# Substitutions in an antibody Fv against a PRC-barrel protein

The target is the PRC-barrel domain-containing protein from Gammaproteobacteria bacterium TMED182.

Target sequence: MQQGDIVSIVTISGEYVGEVSEFLSDNSIRLSNPRMILSDGKGQMGFAKGICVSGVESPEEQIFMSYVFIAETNDKVANAWKEATSQIITAPKPTLVK

Starting Fv, numbered sequentially along each chain: VH: QVQLVQSGAEVKKPGSSVKVSCKASGYTFDDFLVHWVRQAPGQGLEWMGWIYSFMSFTQYNEKFKGRVTITADKSTSTAYMELSSLRSEDTAVYYCARKDDYELYWGQGTTVTVSS VL: DIQMTQSPSSLSASVGDRVTITCKASQNVNNNLAWYQQKPGKAPKSLISSASYLQSGVPSRFSGSGSGTDFTLTISSLQPEDFATYFCQQYHSDPRTFGQGTKVEIK

A model of the two together, with the target as the first chain:
Amino acid sequence: MQQGDIVSIVTISGEYVGEVSEFLSDNSIRLSNPRMILSDGKGQMGFAKGICVSGVESPEEQIFMSYVFIAETNDKVANAWKEATSQIITAPKPTLVK
Amino acid sequence: QVQLVQSGAEVKKPGSSVKVSCKASGYTFDDFLVHWVRQAPGQGLEWMGWIYSFMSFTQYNEKFKGRVTITADKSTSTAYMELSSLRSEDTAVYYCARKDDYELYWGQGTTVTVSS
Amino acid sequence: DIQMTQSPSSLSASVGDRVTITCKASQNVNNNLAWYQQKPGKAPKSLISSASYLQSGVPSRFSGSGSGTDFTLTISSLQPEDFATYFCQQYHSDPRTFGQGTKVEIK
């Protein structure tokens, strides 16, 4: 797990998805474009409007400290995160032709 | 090539609801992401929200929150947009647009007319 | 919300002319800007994403430039089929918002 990966972190306050900007010491991480996961308990998910009530609604970066664990975000949730944060996959991949 | 086919035009009375469908035709096996955009006569485009069919991830334009519901059916590659409590200013052409890794594909549009 | 303001609201030009349309965002949108073409009675068509990335099947006479708040769509040599209304759209933050449009008429 390294800088630039899309990761999910679980904290006592909730689950968050973002791109690793920097690993910090002492169980701390800086995420780019973090979003908080919401679930209705019935199989529907979404992103909360903000990370915290009194903070910037869509911060470009946020430090998370004392998280419970960190995991690689699955490809489907990463796709939703990319759409929510305007991360675009726009170019056709080159085709290896012989 | 993916084509998006929307349901037909509708004439509705104020206070009622409309549900527009958007079906992908052609080759679609995976989860899909669909945006809904509307255009009132003689006006610009207005984004309403999007859905990603995996776990029904949705985001709404707050202007429409409470009146709009966007859903998806993966088995038929179809997205739906339902707008309730219709008003005359909701008269518009409603477009779906599907995004995949490479392109944004637009439906043909669905005209919704709200009049008494 | 991020407001997108286009200039001009309309223009007339001859086939072969160089056409420039500008789009200004009320806040920094980095390069998260798209351009669309819409012909009367038709759905919009994607032209450019990421401010300058030409979409598949779009003629090379179309180009985009800019970043931050100021963006430009250029048609290097206007063709009869380019008669349309052009919209910019930011997708940097929700709600995604569009410019009011620029109508390009051919003399």

All structures and binding outcomes here are computed predictions, and none comes from an experiment.

## Design 1

What does VH D31P + VH M55K do to the starting Fv?

Result: Predicted binding is reduced, so the starting Fv remains the parent sequence. In the parent, VH D31 in CDR-H1 forms a salt bridge with target K76, while VH M55 in CDR-H2 rests against target G43 and M45. Proline cannot make that bridge, and lysine brings charge to a largely nonpolar contact. The variant has no reliable pose, and either substitution could be responsible.

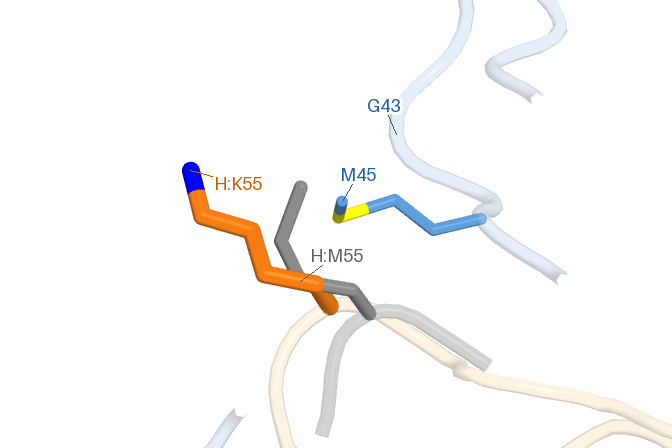
VH M55K, with the old side chain gray, the new one orange and target G43 and M45 blue. These views use one predicted model apiece and draw its polar contacts as dashes; the text counts only contacts that most of the models share.

## Design 2

How does VH S56G + VL R96K compare?

Result: Predicted binding is essentially unchanged, and the parent sequence stays. Glycine at VH 56 gives up most of serine's contact with target Q44. In a shifted pose, lysine at VL 96 in CDR-L3 loses arginine's salt bridge to target E83 but keeps the hydrogen bond to its backbone. A new hydrogen bond to target S86 may compensate.

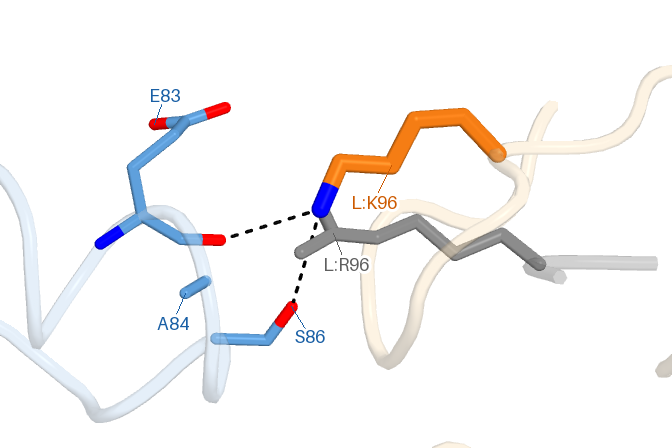
VL R96K beside target E83, A84 and S86.

## Design 3

What follows from VH F54Y + VH Y102E?

Result: The design ranks better and becomes the parent sequence. Tyrosine at VH 54 in CDR-H2 keeps an aromatic ring against target K76 and V77. In CDR-H3, VH Y102 lies against target A91 and P92, whereas glutamate only grazes target T90. The pose also moves, and neither substitution can be credited alone.

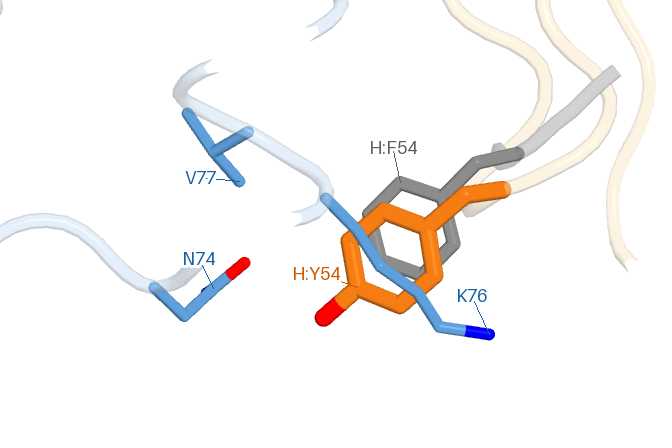
VH F54Y near target N74, K76 and V77.

## Design 4

What is the effect of VL Y91T?

Result: It ranks about the same and is not kept. This CDR-L3 position hydrogen bonds to target S86 through its backbone with either residue, which may explain why the ring is dispensable in this parent.

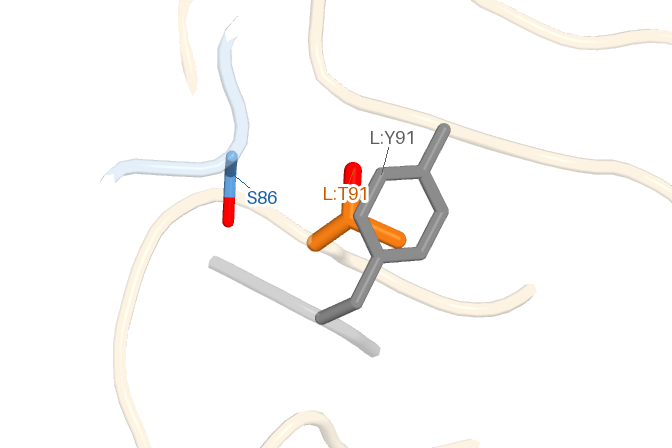
VL Y91T next to target S86.

## Design 5

How does VH M55K + VH F57W fare?

Result: The pair gives a large predicted loss and is dropped. VH F57 in CDR-H2 nestles among target I37, M45, G46, F47, V77 and A80, a hydrophobic patch whose M45 also meets VH M55. The variant cannot be placed confidently. Added charge, added bulk or both may disrupt this fit.

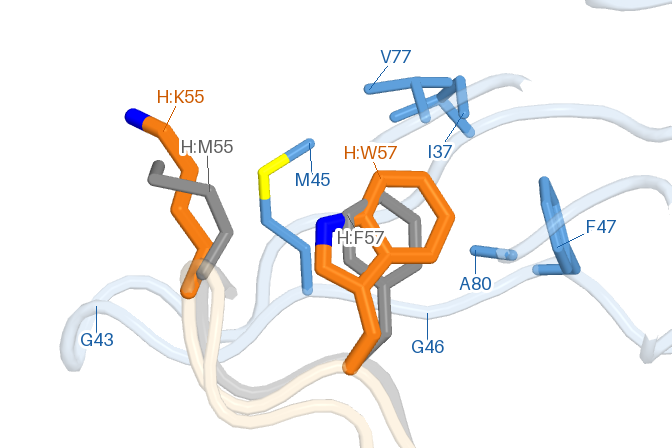
VH M55K + VH F57W with target residues including M45, F47 and V77.

## Design 6

What happens with VH M55I alone?

Result: Predicted binding is sharply reduced, so methionine stays. VH M55 touches target M45 and shares a backbone hydrogen bond with it, while isoleucine yields no dependable pose. Hydrophobicity alone seems insufficient, and methionine's flexible, unbranched shape may matter.

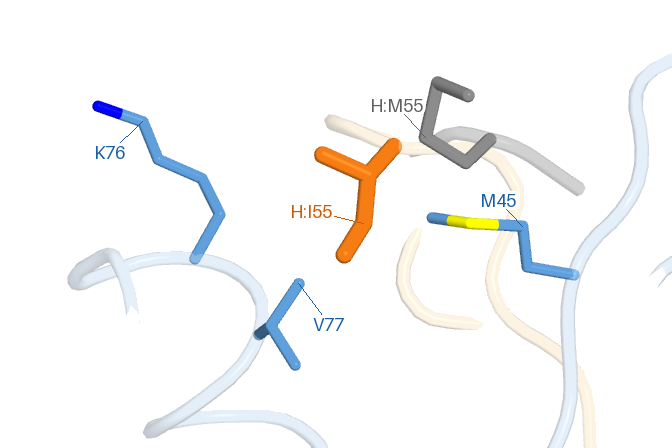
VH M55I with target M45, K76 and V77.

## Design 7

Where does VH F57W + VL N32K rank?

Result: It ranks far worse and is set aside. In the parent, VL N32 in CDR-L1 only brushes target S86, whereas VH F57 sits in the hydrophobic patch. The variant lacks a trustworthy pose. Tryptophan, shared with design 5, is the likelier cause, though this pair cannot establish that.

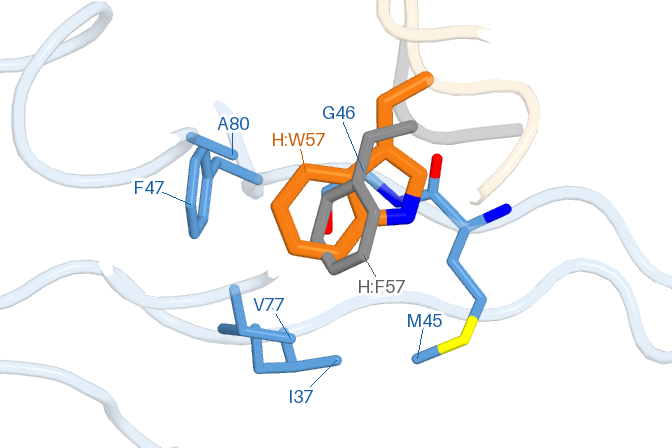
VH F57W with target I37, M45, G46, F47, V77 and A80.

## Design 8

What comes of VH Y52D + VL Y53T?

Result: The pair is expected to reduce affinity greatly and is not kept. VH Y52 lies along target helix residues K76, N79 and A80, and VL Y53 in CDR-L2 meets target P92. With both rings replaced by short polar groups, no convincing pose emerges. Lost packing at either site is a plausible cause.

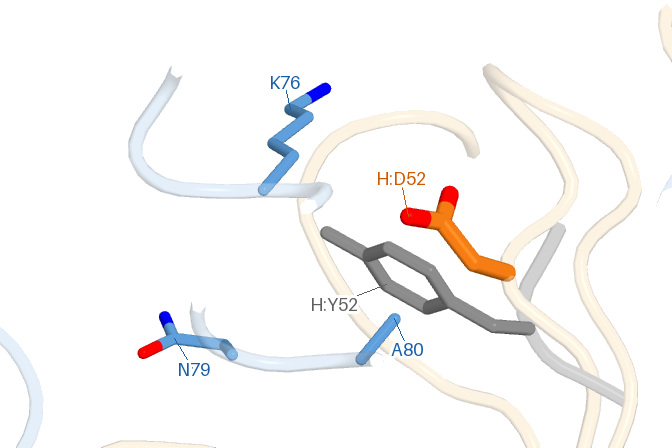
VH Y52D beside target K76, N79 and A80.

## Design 9

What does VH F57W do by itself?

Result: It produces a large predicted loss, so phenylalanine stays. The parent's contacts around target M45, F47, V77 and A80 give way to an uncertain pose. Tryptophan's larger ring probably does not fit, and this alone could account for designs 5 and 7.

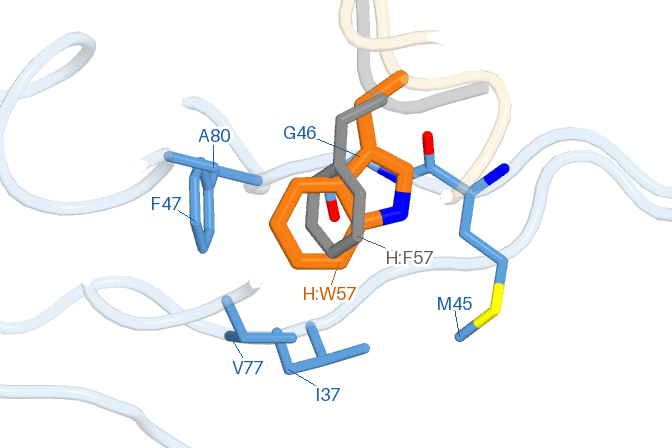
VH F57W among target residues including I37, F47 and A80.

## Design 10

How does the Fv respond to VH Y54R?

Result: Predicted binding falls steeply, and tyrosine is retained. Its ring rests on target K76 and V77, whereas arginine gives no reliable placement. Both phenylalanine and tyrosine fit here, suggesting that the site favors a ring, disfavors positive charge beside target K76, or both.

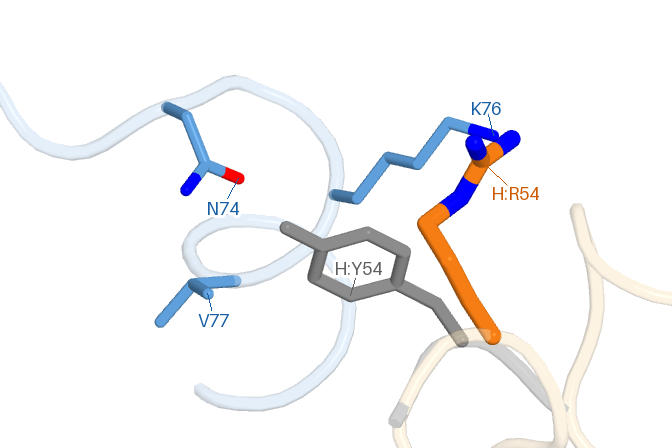
VH Y54R laid onto the parent's pose, with target N74, K76 and V77.

## Design 11

What about VH F57W + VH T58V?

Result: The design ranks far worse and is discarded. VH T58 has only a glancing contact with target M45 in the parent, and the variant has no credible pose. Valine evidently does not make up for tryptophan next door, and its own effect is unresolved.

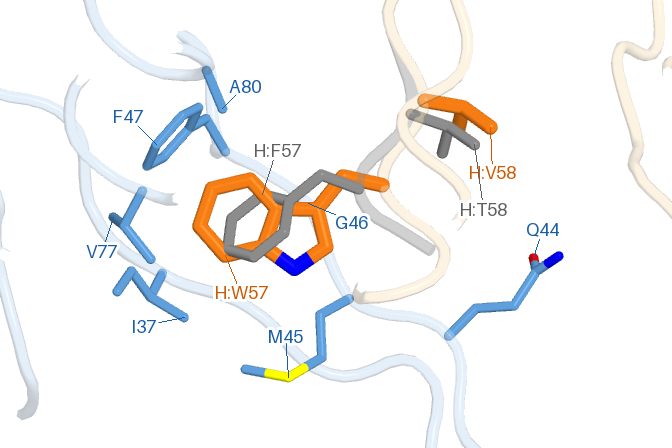
VH F57W + VH T58V with target residues including Q44, M45 and F47.

## Design 12

What changes with VH S56Q + VL Y53F?

Result: Predicted binding is reduced, and the parent sequence stands. VH Q56 keeps the contact with target Q44 and adds a backbone hydrogen bond to target M45, but VL F53 loses tyrosine's hold on target P92. The pose shifts, separating VH Y52 from target N79 and breaking the salt bridge from VH E62 to target K49. These losses may outweigh both the new bond and the relief of a like-charge approach between VH K74 and target K76.

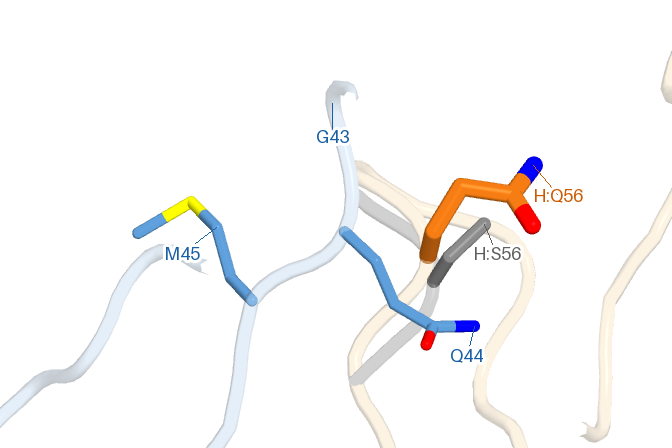
VH S56Q alongside target G43, Q44 and M45.

## Design 13

How does VL P95N fare?

Result: It brings a predicted gain and is carried forward. Neither residue at this CDR-L3 position makes steady contact with the target. Elsewhere, VH S56 gains a backbone hydrogen bond with target M45, while VH T58 packs against target Q44 and VH Y60 hydrogen bonds to it. VH F57 loses touch with target I37 and G46. The effect appears indirect, perhaps because removing proline lets the loop and interface settle differently.

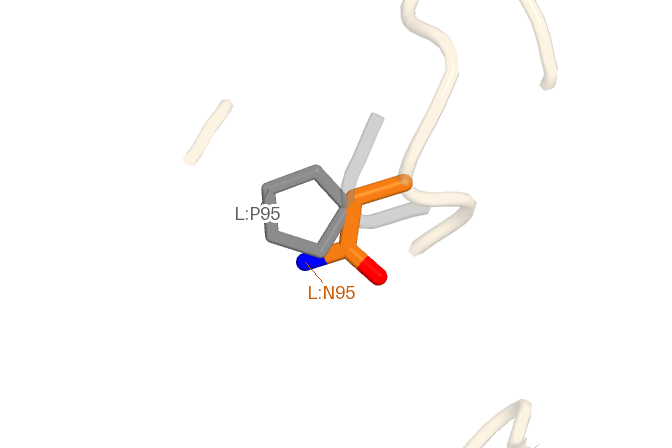
VL P95N, with no target residue close enough to draw.

## Design 14

What does VH H35N + VL R96N do?

Result: Predicted binding is greatly reduced, and neither substitution is kept. In the parent, VH H35 hydrogen bonds to target E83, and VL R96 engages both that glutamate's charge and its backbone. The variant's pose is uncertain. Short, neutral asparagines probably cannot rebuild this network.

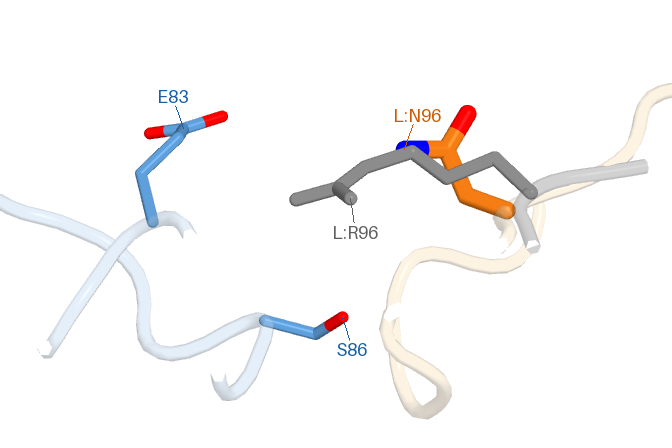
VL R96N laid onto the parent's pose, near target E83 and S86.

## Design 15

Where does VH W50H + VL R96N rank?

Result: It ranks far worse, leaving the parent sequence in place. VH W50 covers target E83 and A84, and histidine offers less surface, while VL N96 cannot form the salt bridge. No dependable pose is found. VL R96N is common to this loss and the previous one, but neither design isolates it.

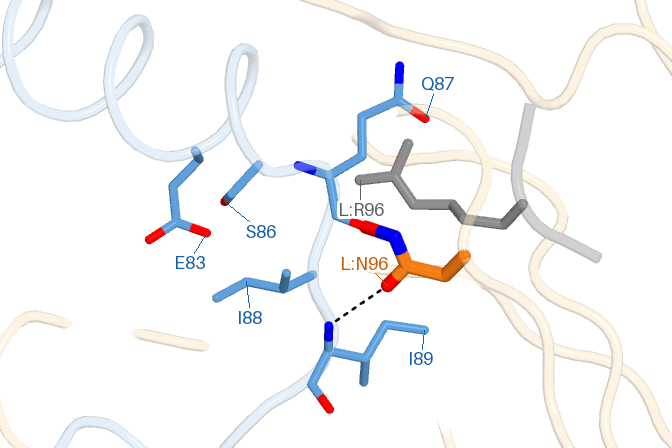
VL R96N with target E83 and S86 through I89.

## Design 16

What is the effect of VH Y54F + VL Y53T?

Result: A large predicted loss rules the pair out. VH 54 still meets target K76 and V77, and VL 53 has no stable target contact before or after. Elsewhere, VL Y91 loses its packing against target I88. The contacts do not explain a loss this large.

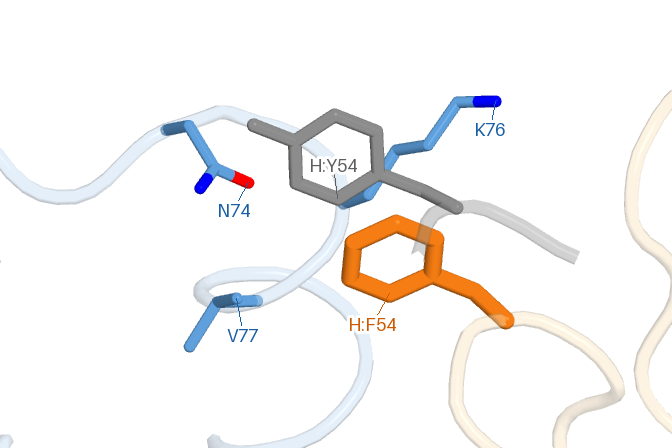
VH Y54F near target N74, K76 and V77.

## Design 17

What does VL Y91T do in the current parent sequence?

Result: It is expected to reduce affinity sharply and is not adopted. Unlike in design 4, the tyrosine now lies against target S86 and I88, and threonine keeps only the backbone hydrogen bond to S86. The salt bridge from VL D94 to target R35 also goes, as does VH D31's packing against target K76. The substitution probably costs more here because there is more to lose.

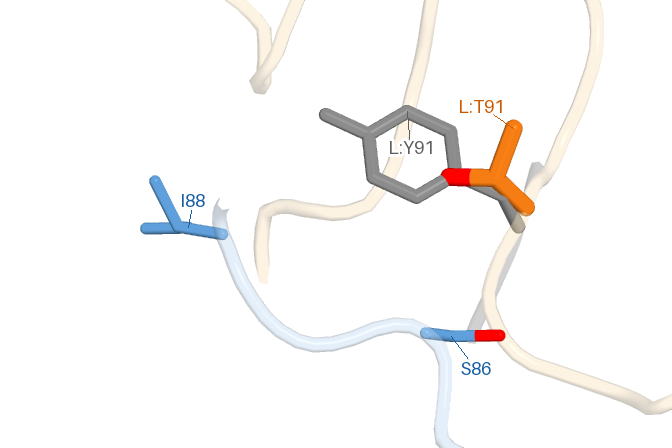
VL Y91T beside target S86 and I88.

## Design 18

How does VH E102P + VL Y91T compare?

Result: Predicted binding is improved, and both substitutions are kept. VH E102 only skims target I89, and proline makes no steady contact. VL T91 again retains just its backbone bond, and the salt bridge to target R35 is again lost. Comparison with design 17 credits the turnaround to VH E102P. The contacts do not explain it, though proline may stiffen CDR-H3 in a useful shape.

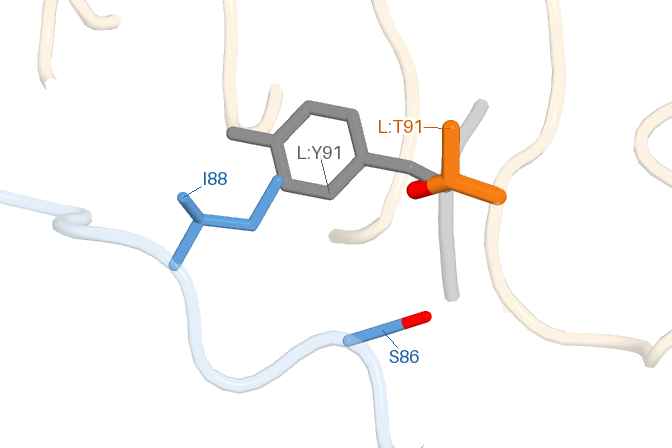
VL Y91T with target S86 and I88.

## What does this target want from a binder?

Design 18 is the best overall, carrying VH F54Y + VH Y102P + VL Y91T + VL P95N. It ranks far better than the start, and its interface is predicted with moderate confidence.

Final sequence: VH: QVQLVQSGAEVKKPGSSVKVSCKASGYTFDDFLVHWVRQAPGQGLEWMGWIYSYMSFTQYNEKFKGRVTITADKSTSTAYMELSSLRSEDTAVYYCARKDDPELYWGQGTTVTVSS VL: DIQMTQSPSSLSASVGDRVTITCKASQNVNNNLAWYQQKPGKAPKSLISSASYLQSGVPSRFSGSGSGTDFTLTISSLQPEDFATYFCQQTHSDNRTFGQGTKVEIK

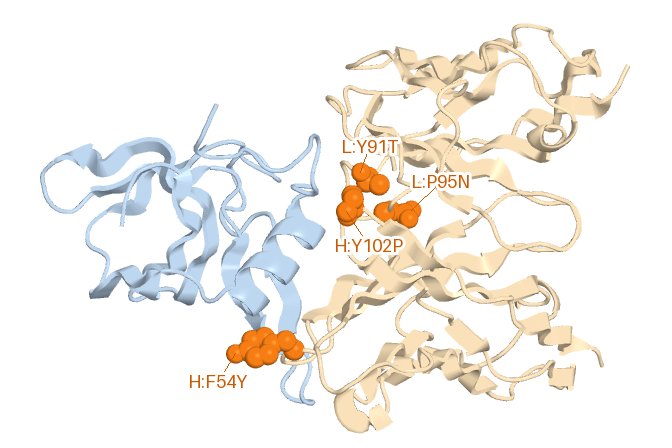
The final complex, with the target pale blue, the binder pale orange and side chains that differ from the start as orange spheres.

The predictions favor aromatic and hydrophobic packing from CDR-H2. VH F57 sits against target M45, F47, V77 and A80, flexible VH M55 meets target M45, and VH W50, Y52 and Y54 line the target helix. Beside them, VH S56, T58 and Y60 supply hydrogen bonds to target Q44 and M45.

They also favor complementary charges: VH D31 opposite target K76, VL D94 opposite target K49, and VH K99 and VL R96 around target E83, supported by VH H35. Lysine appears tolerable at VL 96. Away from direct contact, VL N95 and VH P102 are favored, and the cost of threonine at VL 91 depends on the surrounding sequence.

The predictions argue most clearly against tryptophan at VH 57, isoleucine at VH 55 and arginine at VH 54. On evidence from paired substitutions only, they also discourage lysine at VH 55, aspartate at VH 52 and short neutral side chains around target E83.